# Substitutions in an antibody Fv against a Saprospiraceae class I cytochrome c

The starting design was an antibody Fv modelled against a largely loop-built surface of a class I cytochrome c from Saprospiraceae.

Target: MRPIFLLSFLLLGLFACEQPNAYGDGAMLYEKHCANCHGDQGEGLEELIPPLAQADALMQAGTAAACWVRYGLHGPILVNGQEFDNEMPENKALSAVEITNVLNYVRNSWGNKGEFLQLDQVQEQLLNCQK

Starting design: VH: QVQLVQSGAEVKKPGSSVKVSCKASGYTLTNYLIHWVRQAPGQGLEWIGYIYLILDLIEYNQKFKDKATITADESTNTAYMELSSLRSEDTAVYYCARRDKDKDYWGQGTLVTVSS VL: DIQMTQSPSTLSASVGDRVTITCSASSSVSNLHWYQQKPGKAPKLLIYTISNLASGVPARFSGSGSGTEFTLTISSLQPDDFATYYCHQPVYNPRTFGQGTKVEVK

Structure prediction before any mutation:
Amino acid sequence: MRPIFLLSFLLLGLFACEQPNAYGDGAMLYEKHCANCHGDQGEGLEELIPPLAQADALMQAGTAAACWVRYGLHGPILVNGQEFDNEMPENKALSAVEITNVLNYVRNSWGNKGEFLQLDQVQEQLLNCQK
Amino acid sequence: QVQLVQSGAEVKKPGSSVKVSCKASGYTLTNYLIHWVRQAPGQGLEWIGYIYLILDLIEYNQKFKDKATITADESTNTAYMELSSLRSEDTAVYYCARRDKDKDYWGQGTLVTVSS
Amino acid sequence: DIQMTQSPSTLSASVGDRVTITCSASSSVSNLHWYQQKPGKAPKLLIYTISNLASGVPARFSGSGSGTEFTLTISSLQPDDFATYYCHQPVYNPRTFGQGTKVEVK
């Protein structure tokens, strides 16, 4: 009882105490601000709204996707060989920290494996977005 | 079980209107595009438009913009299409449809016959 | 409007035949679906995104193409395959269908 029970408590304690969840706020932000359009699993919607799951355009954009979140996306975009030509609305409610968190969440969800974007890189990008 | 059930056949006079219903079951209608498609007797398929309730987004084929009005009621999980100023060339089977990536769901169709 | 033109309009074939239906778009489209329809029934998705079989569709069906030219092939026609087939471009408003190809018994 004593040694196995102590090991079990140690494992539970480690999981509870040292989880700096880089995706935690990102997941909540995604559900609140993005999922209605892009789907709960980043699947998109028919030919209207592009997927984020395994999406070449998202993963190639890096920090430039922050501009899409803040100011919207206008005109055609090719995603996995399919053209999408619908407006993505701007979202001025999200801070640079929140944009960084949601981008790191989607870039590492649904089979995506992207390097984390750093906040200072996203902040610099947001100063230089094309309108 | 995902299902779209449409209202029954209608016989209408020219100049009148008709409202076709499409009740969804097995899922929440608001989460998907609901398309409307018509097929005149012996003819091909024509896309009329769709509704997406989450974004209040409705898109029409320009041909039908002054003919069809697409709406939906979240509380009854039902989409509607109203056809106005009916003429004989509006005689067709009208379908509602929804698509997942690799599967689609169609209503059984509603025959609207316009005759004097 | 992007006009979708199918060829042939009617095709007479026997069970076991290889059947090929073409769909030509008046301008380039990045996506295309194929539908099957039997008399008195709603259409049914057959091929999505040019070449992918819809759920429950037998492997004798295949789709190919790009740009303005697309093809539906039935490798060995079965009795259940006598139907009308439509191509459909789902990208640009209006989301047009081809005029249809009726596959009927020879």

All structures and binding changes came from a structure prediction model's assessment of each interface, and none was measured. Binder residues carry H: (heavy) or L: (light), target residues have no prefix, and numbering is sequential along each chain.

H:L33, H:Y50, H:Y52 and H:L57 gathered around the target's L45 and L48, while H:I54 and H:L55 rested on N36 and C37. Between the two target leucines, E46 hydrogen-bonded to H:H35, and E47 met H:R99, L:N31, L:H33 and L:P90. The light chain also reached Q82 and E83. Each design was compared with its parent, the best design up to that point.

## H:Y52G and H:R99H

This pair was predicted to bind worse. In CDR-H2, H:Y52 had covered L45 and hydrogen-bonded to the N36 backbone; in CDR-H3, H:R99 had formed a salt bridge with E47. Glycine has no side chain and histidine is mostly neutral, so either loss could have mattered, but the variant could not be placed reliably.

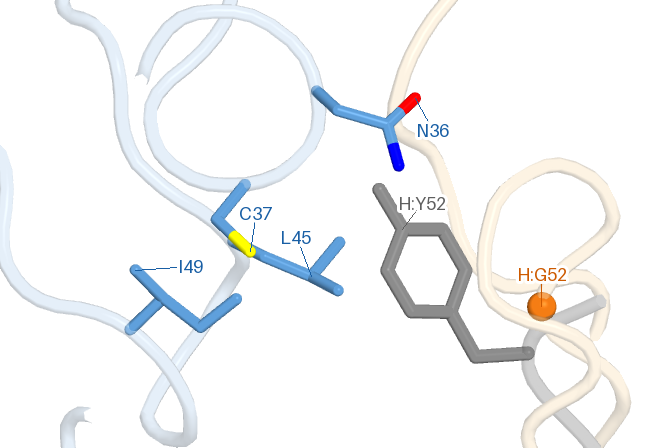
H:Y52G near N36, C37, L45 and I49, with the old side chain gray, the new residue orange and the target blue. Dashes in these pictures mark polar contacts in a single prediction; the text follows the consensus of the predictions, so the two can differ.

## H:L33I and L:S30Y

These substitutions were expected to reduce affinity. H:L33 in CDR-H1 had touched L45, E46 and L48, and L:S30 in CDR-L1 had bonded to the E83 backbone. Isoleucine's earlier branch or tyrosine's bulk may have fitted poorly, though the new pose was uncertain.

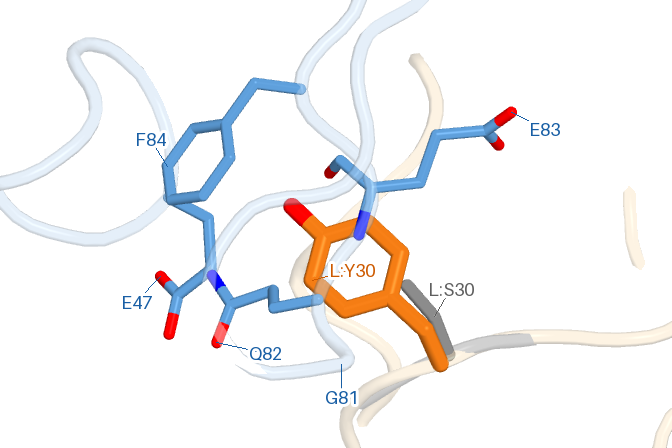
L:S30Y overlaid on the parent's pose, near E47, Q82 and E83.

## H:L33D and H:L55M

A weaker binder was expected from this combination. Aspartate put a negative charge where H:L33 had met two leucines and a glutamate, plausibly a poor match. Methionine also replaced the CDR-H2 leucine lying on C37, and no dependable structure showed what either did.

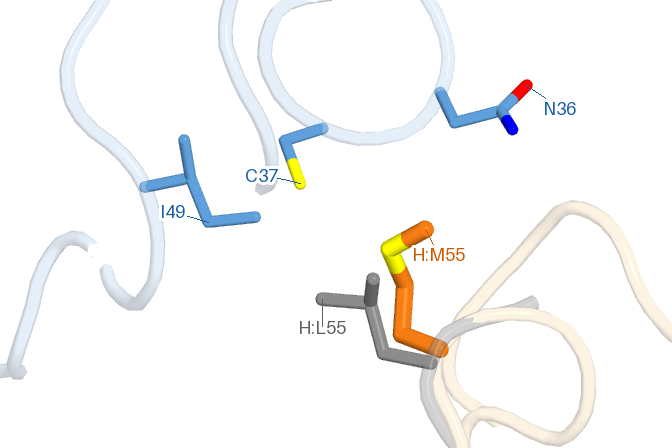
H:L55M overlaid on the parent's pose, near N36, C37 and I49.

## H:Y32N and L:H33N

The two asparagines were predicted to worsen binding. H:Y32 in CDR-H1 had only grazed L45, whereas L:H33 in CDR-L1 had hydrogen-bonded to E47. A shorter side chain might have missed that glutamate, but the new contacts were unresolved.

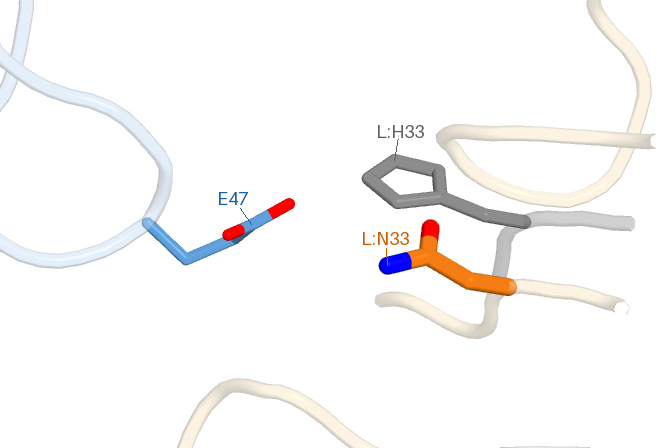
L:H33N beside E47.

## L:T49D

This CDR-L2 substitution was expected to enhance affinity, and the design became the parent. Threonine had brushed Q82, while aspartate sat close to E47. Like charges normally repel, so the contacts did not explain the gain.

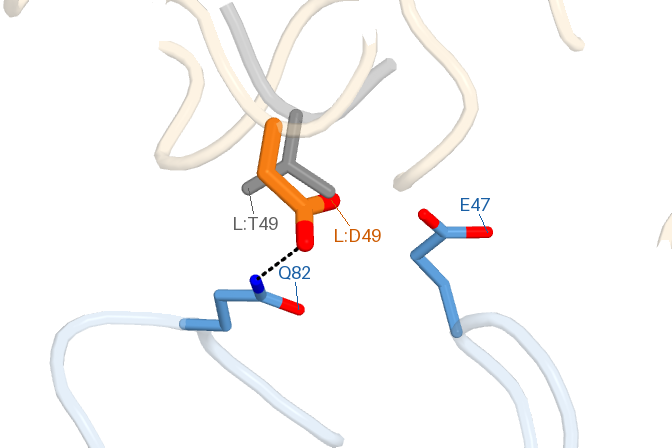
L:T49D near E47 and Q82.

## H:L57T and L:S30G

With these smaller residues, the design was predicted to bind worse. H:L57 in CDR-H2 had leaned on L48, and L:S30 had bonded to the E83 backbone. Less hydrophobic surface or a looser CDR-L1 could have been responsible, although no trustworthy pose emerged.

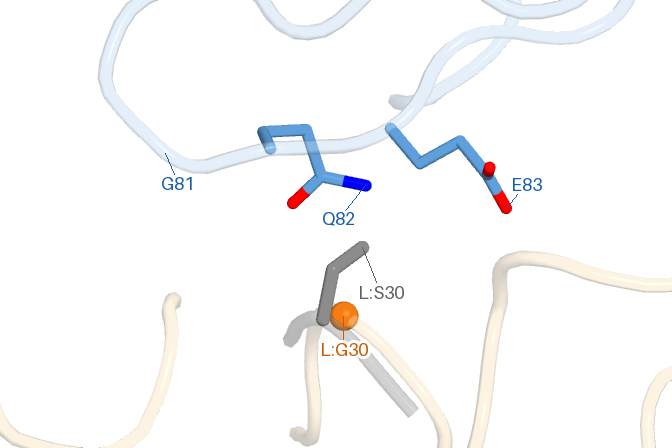
L:S30G near G81, Q82 and E83.

## L:P90A

Alanine at this CDR-L3 position was expected to give a stronger binder and was kept. It lay against E47 as proline had, and H:R99 gained contact with E46. Removing the rigid ring may have let neighbouring loops settle around the glutamates.

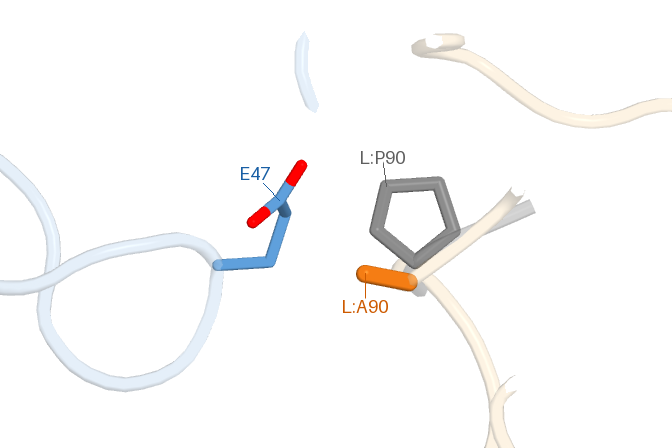
L:P90A beside E47.

## H:I54F and L:Y92K

This design was predicted to bind better, and both substitutions were carried forward. In CDR-H2, phenylalanine covered N36 and C37, where isoleucine had reached only N36. In CDR-L3, lysine traded tyrosine's hydrogen bond and packing with E83 for a salt bridge to D85. The broader ring, the complementary charge or both may have helped.

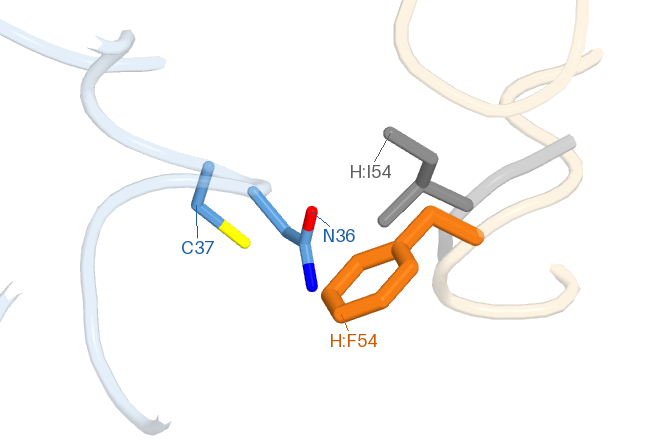
H:I54F near N36 and C37.

## H:N31A

Predicted binding was about the same after this CDR-H1 substitution, so the parent stayed. Asparagine had skimmed N36 and L45; alanine skimmed only L45, and H:Y32 closed onto that leucine. There seemed to be little contact to lose.

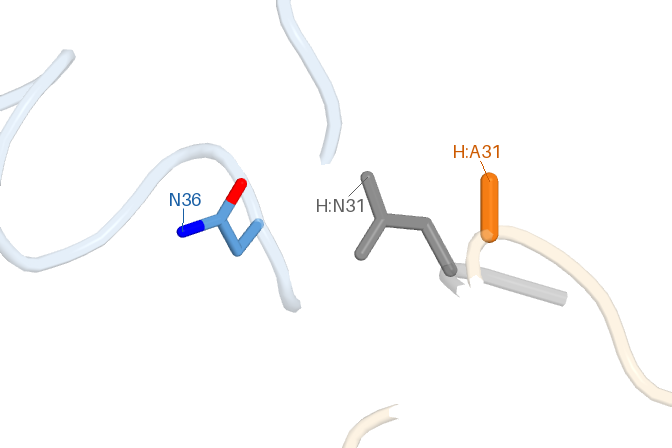
H:N31A beside N36.

## H:Y50P

Proline here in CDR-H2 was expected to reduce affinity. The tyrosine's contact with L48, by then marginal, disappeared, and H:L57 lost its packing on L48 too. Proline restricts the backbone and lacks an amide hydrogen, so it may have distorted the loop's support.

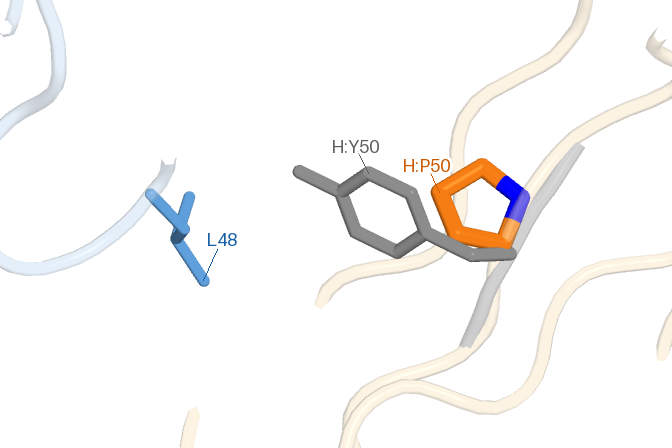
H:Y50P near L48.

## L:S30P

This variant was expected to be a weaker binder. Proline still met Q82 but lost serine's hydrogen bond to the E83 backbone, consistent with its inability to donate one. The bonds from L:N31 to E47 and H:Y52 to N36 also vanished, as did H:L55's contact with C37, suggesting a wider disturbance.

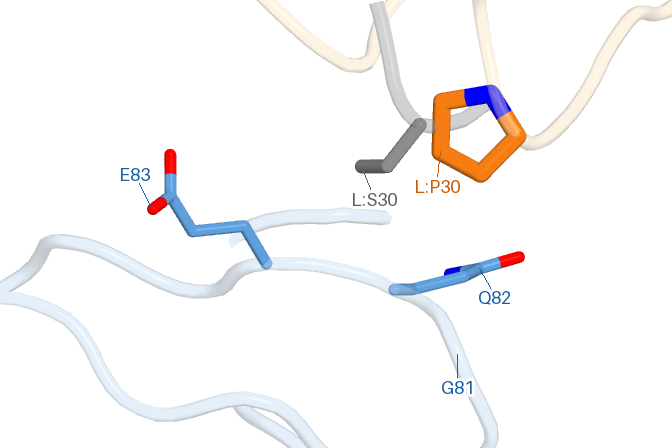
L:S30P near G81, Q82 and E83.

## H:L29F and H:L57K

Together these were expected to enhance affinity, giving a new parent. Neither residue at H:29 in CDR-H1 held a steady target contact, and lysine replaced leucine's packing on L48 with glancing contacts to L48 and N86. Elsewhere, H:N31 gained packing and a hydrogen bond with N36, H:Y32 settled on L45, and H:Y52 lost its bond to the N36 backbone. A repositioned CDR-H1 may have contributed.

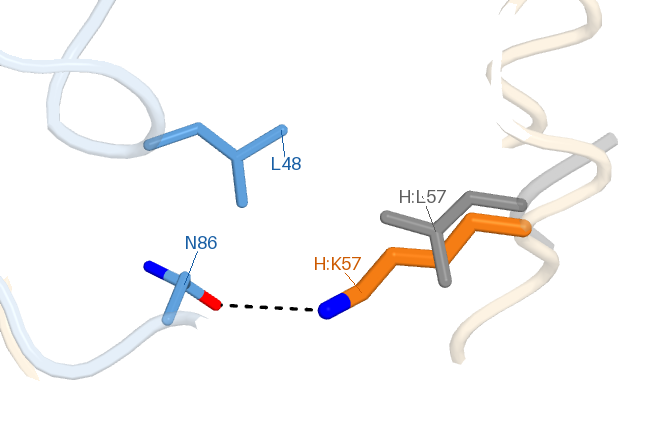
H:L57K near L48 and N86.

## H:Y50A and L:S30D

This pair was predicted to bind far worse. Alanine lost H:Y50's light touch on L48, while aspartate kept serine's contacts with Q82 and E83, yet the binder shifted on the target. Those small contact changes did not explain so large a drop. A cavity left by the tyrosine or repulsion near E83 was a possible cause.

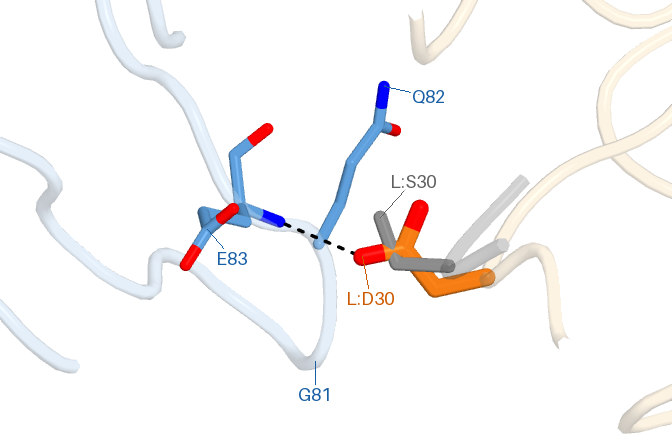
L:S30D near G81, Q82 and E83.

## H:Y32L and H:Y52F

Replacing both tyrosines was expected to reduce affinity. H:L32 no longer reached L45, and H:F52 kept L45 and I49 but lost L48. H:N31 moved its hydrogen bond to the N36 backbone, H:Y50 gained packing on L48, and L:A90 left E47. Poorer coverage of L45 may have outweighed the added contact.

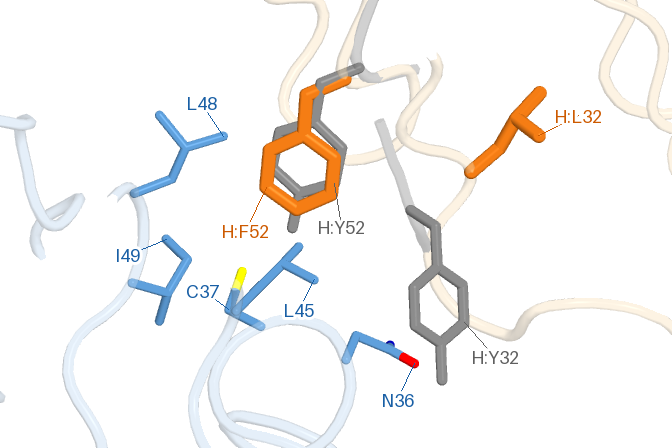
H:Y52F and H:Y32L near N36, L45, L48 and I49.

## H:N31S and L:N31S

The double serine design was expected to be a weaker binder. H:N31 had hydrogen-bonded to N36, and L:N31 in CDR-L1 to E47 and Q82. Both serines made only faint contacts, probably because they were too short to replace the amides.

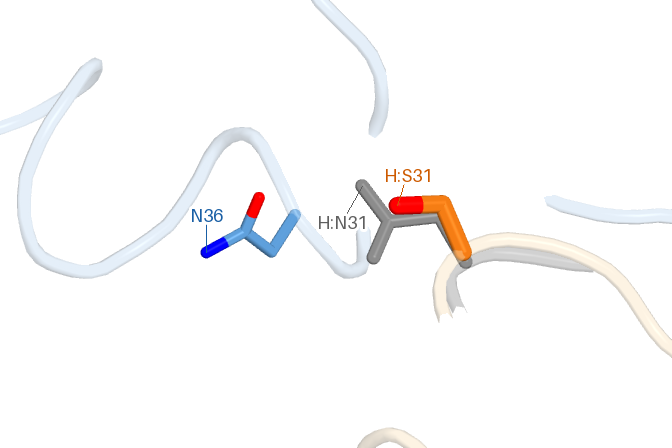
H:N31S beside N36.

## L:N52S

This CDR-L2 substitution left predicted affinity essentially unchanged and was not kept. Neither side chain engaged the target consistently.

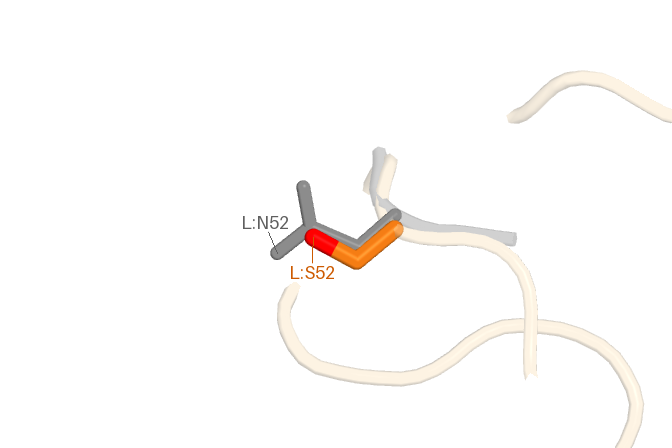
L:N52S, with no target residue close enough to draw.

## H:Y52F and H:K57L

This combination was predicted to bind worse. Phenylalanine retained tyrosine's contacts with L45, L48 and I49, and leucine regained packing on L48, so the contacts did not account for the result. The tyrosine hydroxyl or the lysine's charge may have mattered near this acidic surface.

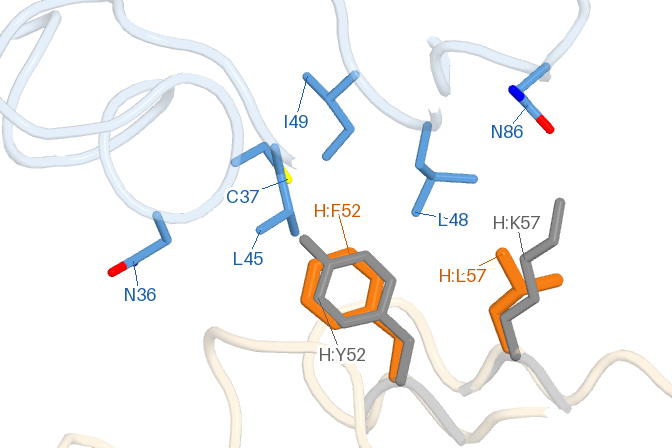
H:Y52F and H:K57L near L45, L48, I49 and N86.

## The resulting design

The best design carried H:L29F, H:I54F, H:L57K, L:T49D, L:P90A and L:Y92K. It was predicted to bind far better than the start, with moderate confidence in the modelled interface. In this structure, L:K92 formed its salt bridge with E83, and L:R95 formed one with E46.

Final design: VH: QVQLVQSGAEVKKPGSSVKVSCKASGYTFTNYLIHWVRQAPGQGLEWIGYIYLFLDKIEYNQKFKDKATITADESTNTAYMELSSLRSEDTAVYYCARRDKDKDYWGQGTLVTVSS VL: DIQMTQSPSTLSASVGDRVTITCSASSSVSNLHWYQQKPGKAPKLLIYDISNLASGVPARFSGSGSGTEFTLTISSLQPDDFATYYCHQAVKNPRTFGQGTKVEVK

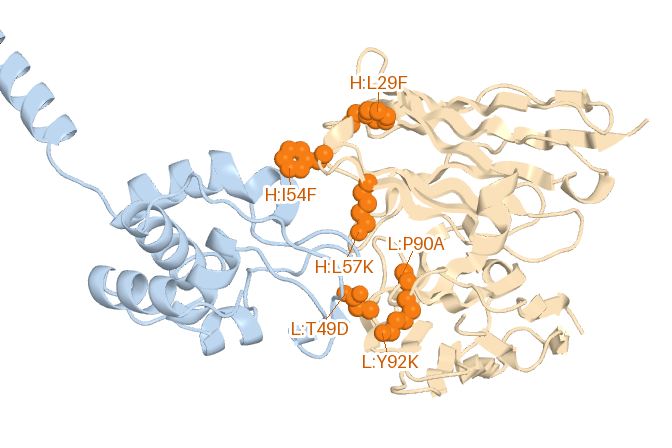
The final complex, with the target pale blue, the binder pale orange and side chains that differ from the start as orange spheres.

## What this target wants from a binder

The predictions favored hydrophobic and aromatic cover for L45, L48 and I49, supplied by H:Y32, H:L33 and H:Y52, with H:F54 and H:L55 over N36 and C37. Around E46, E47 and E83, they favored positive charges (H:R99, L:R95, L:K92) and hydrogen-bonding side chains (H:H35, L:H33, L:N31). H:N31 added an amide facing N36. Alanine was preferred to proline at L:90, and aspartate to threonine at L:49 despite the nearby negative charge.

Proline at H:50 or L:30 was disfavored on its own. Every design that replaced L:S30, H:L33, H:Y50 or H:Y52 was predicted to bind worse, which argued for preserving them, although most of that evidence came from paired substitutions.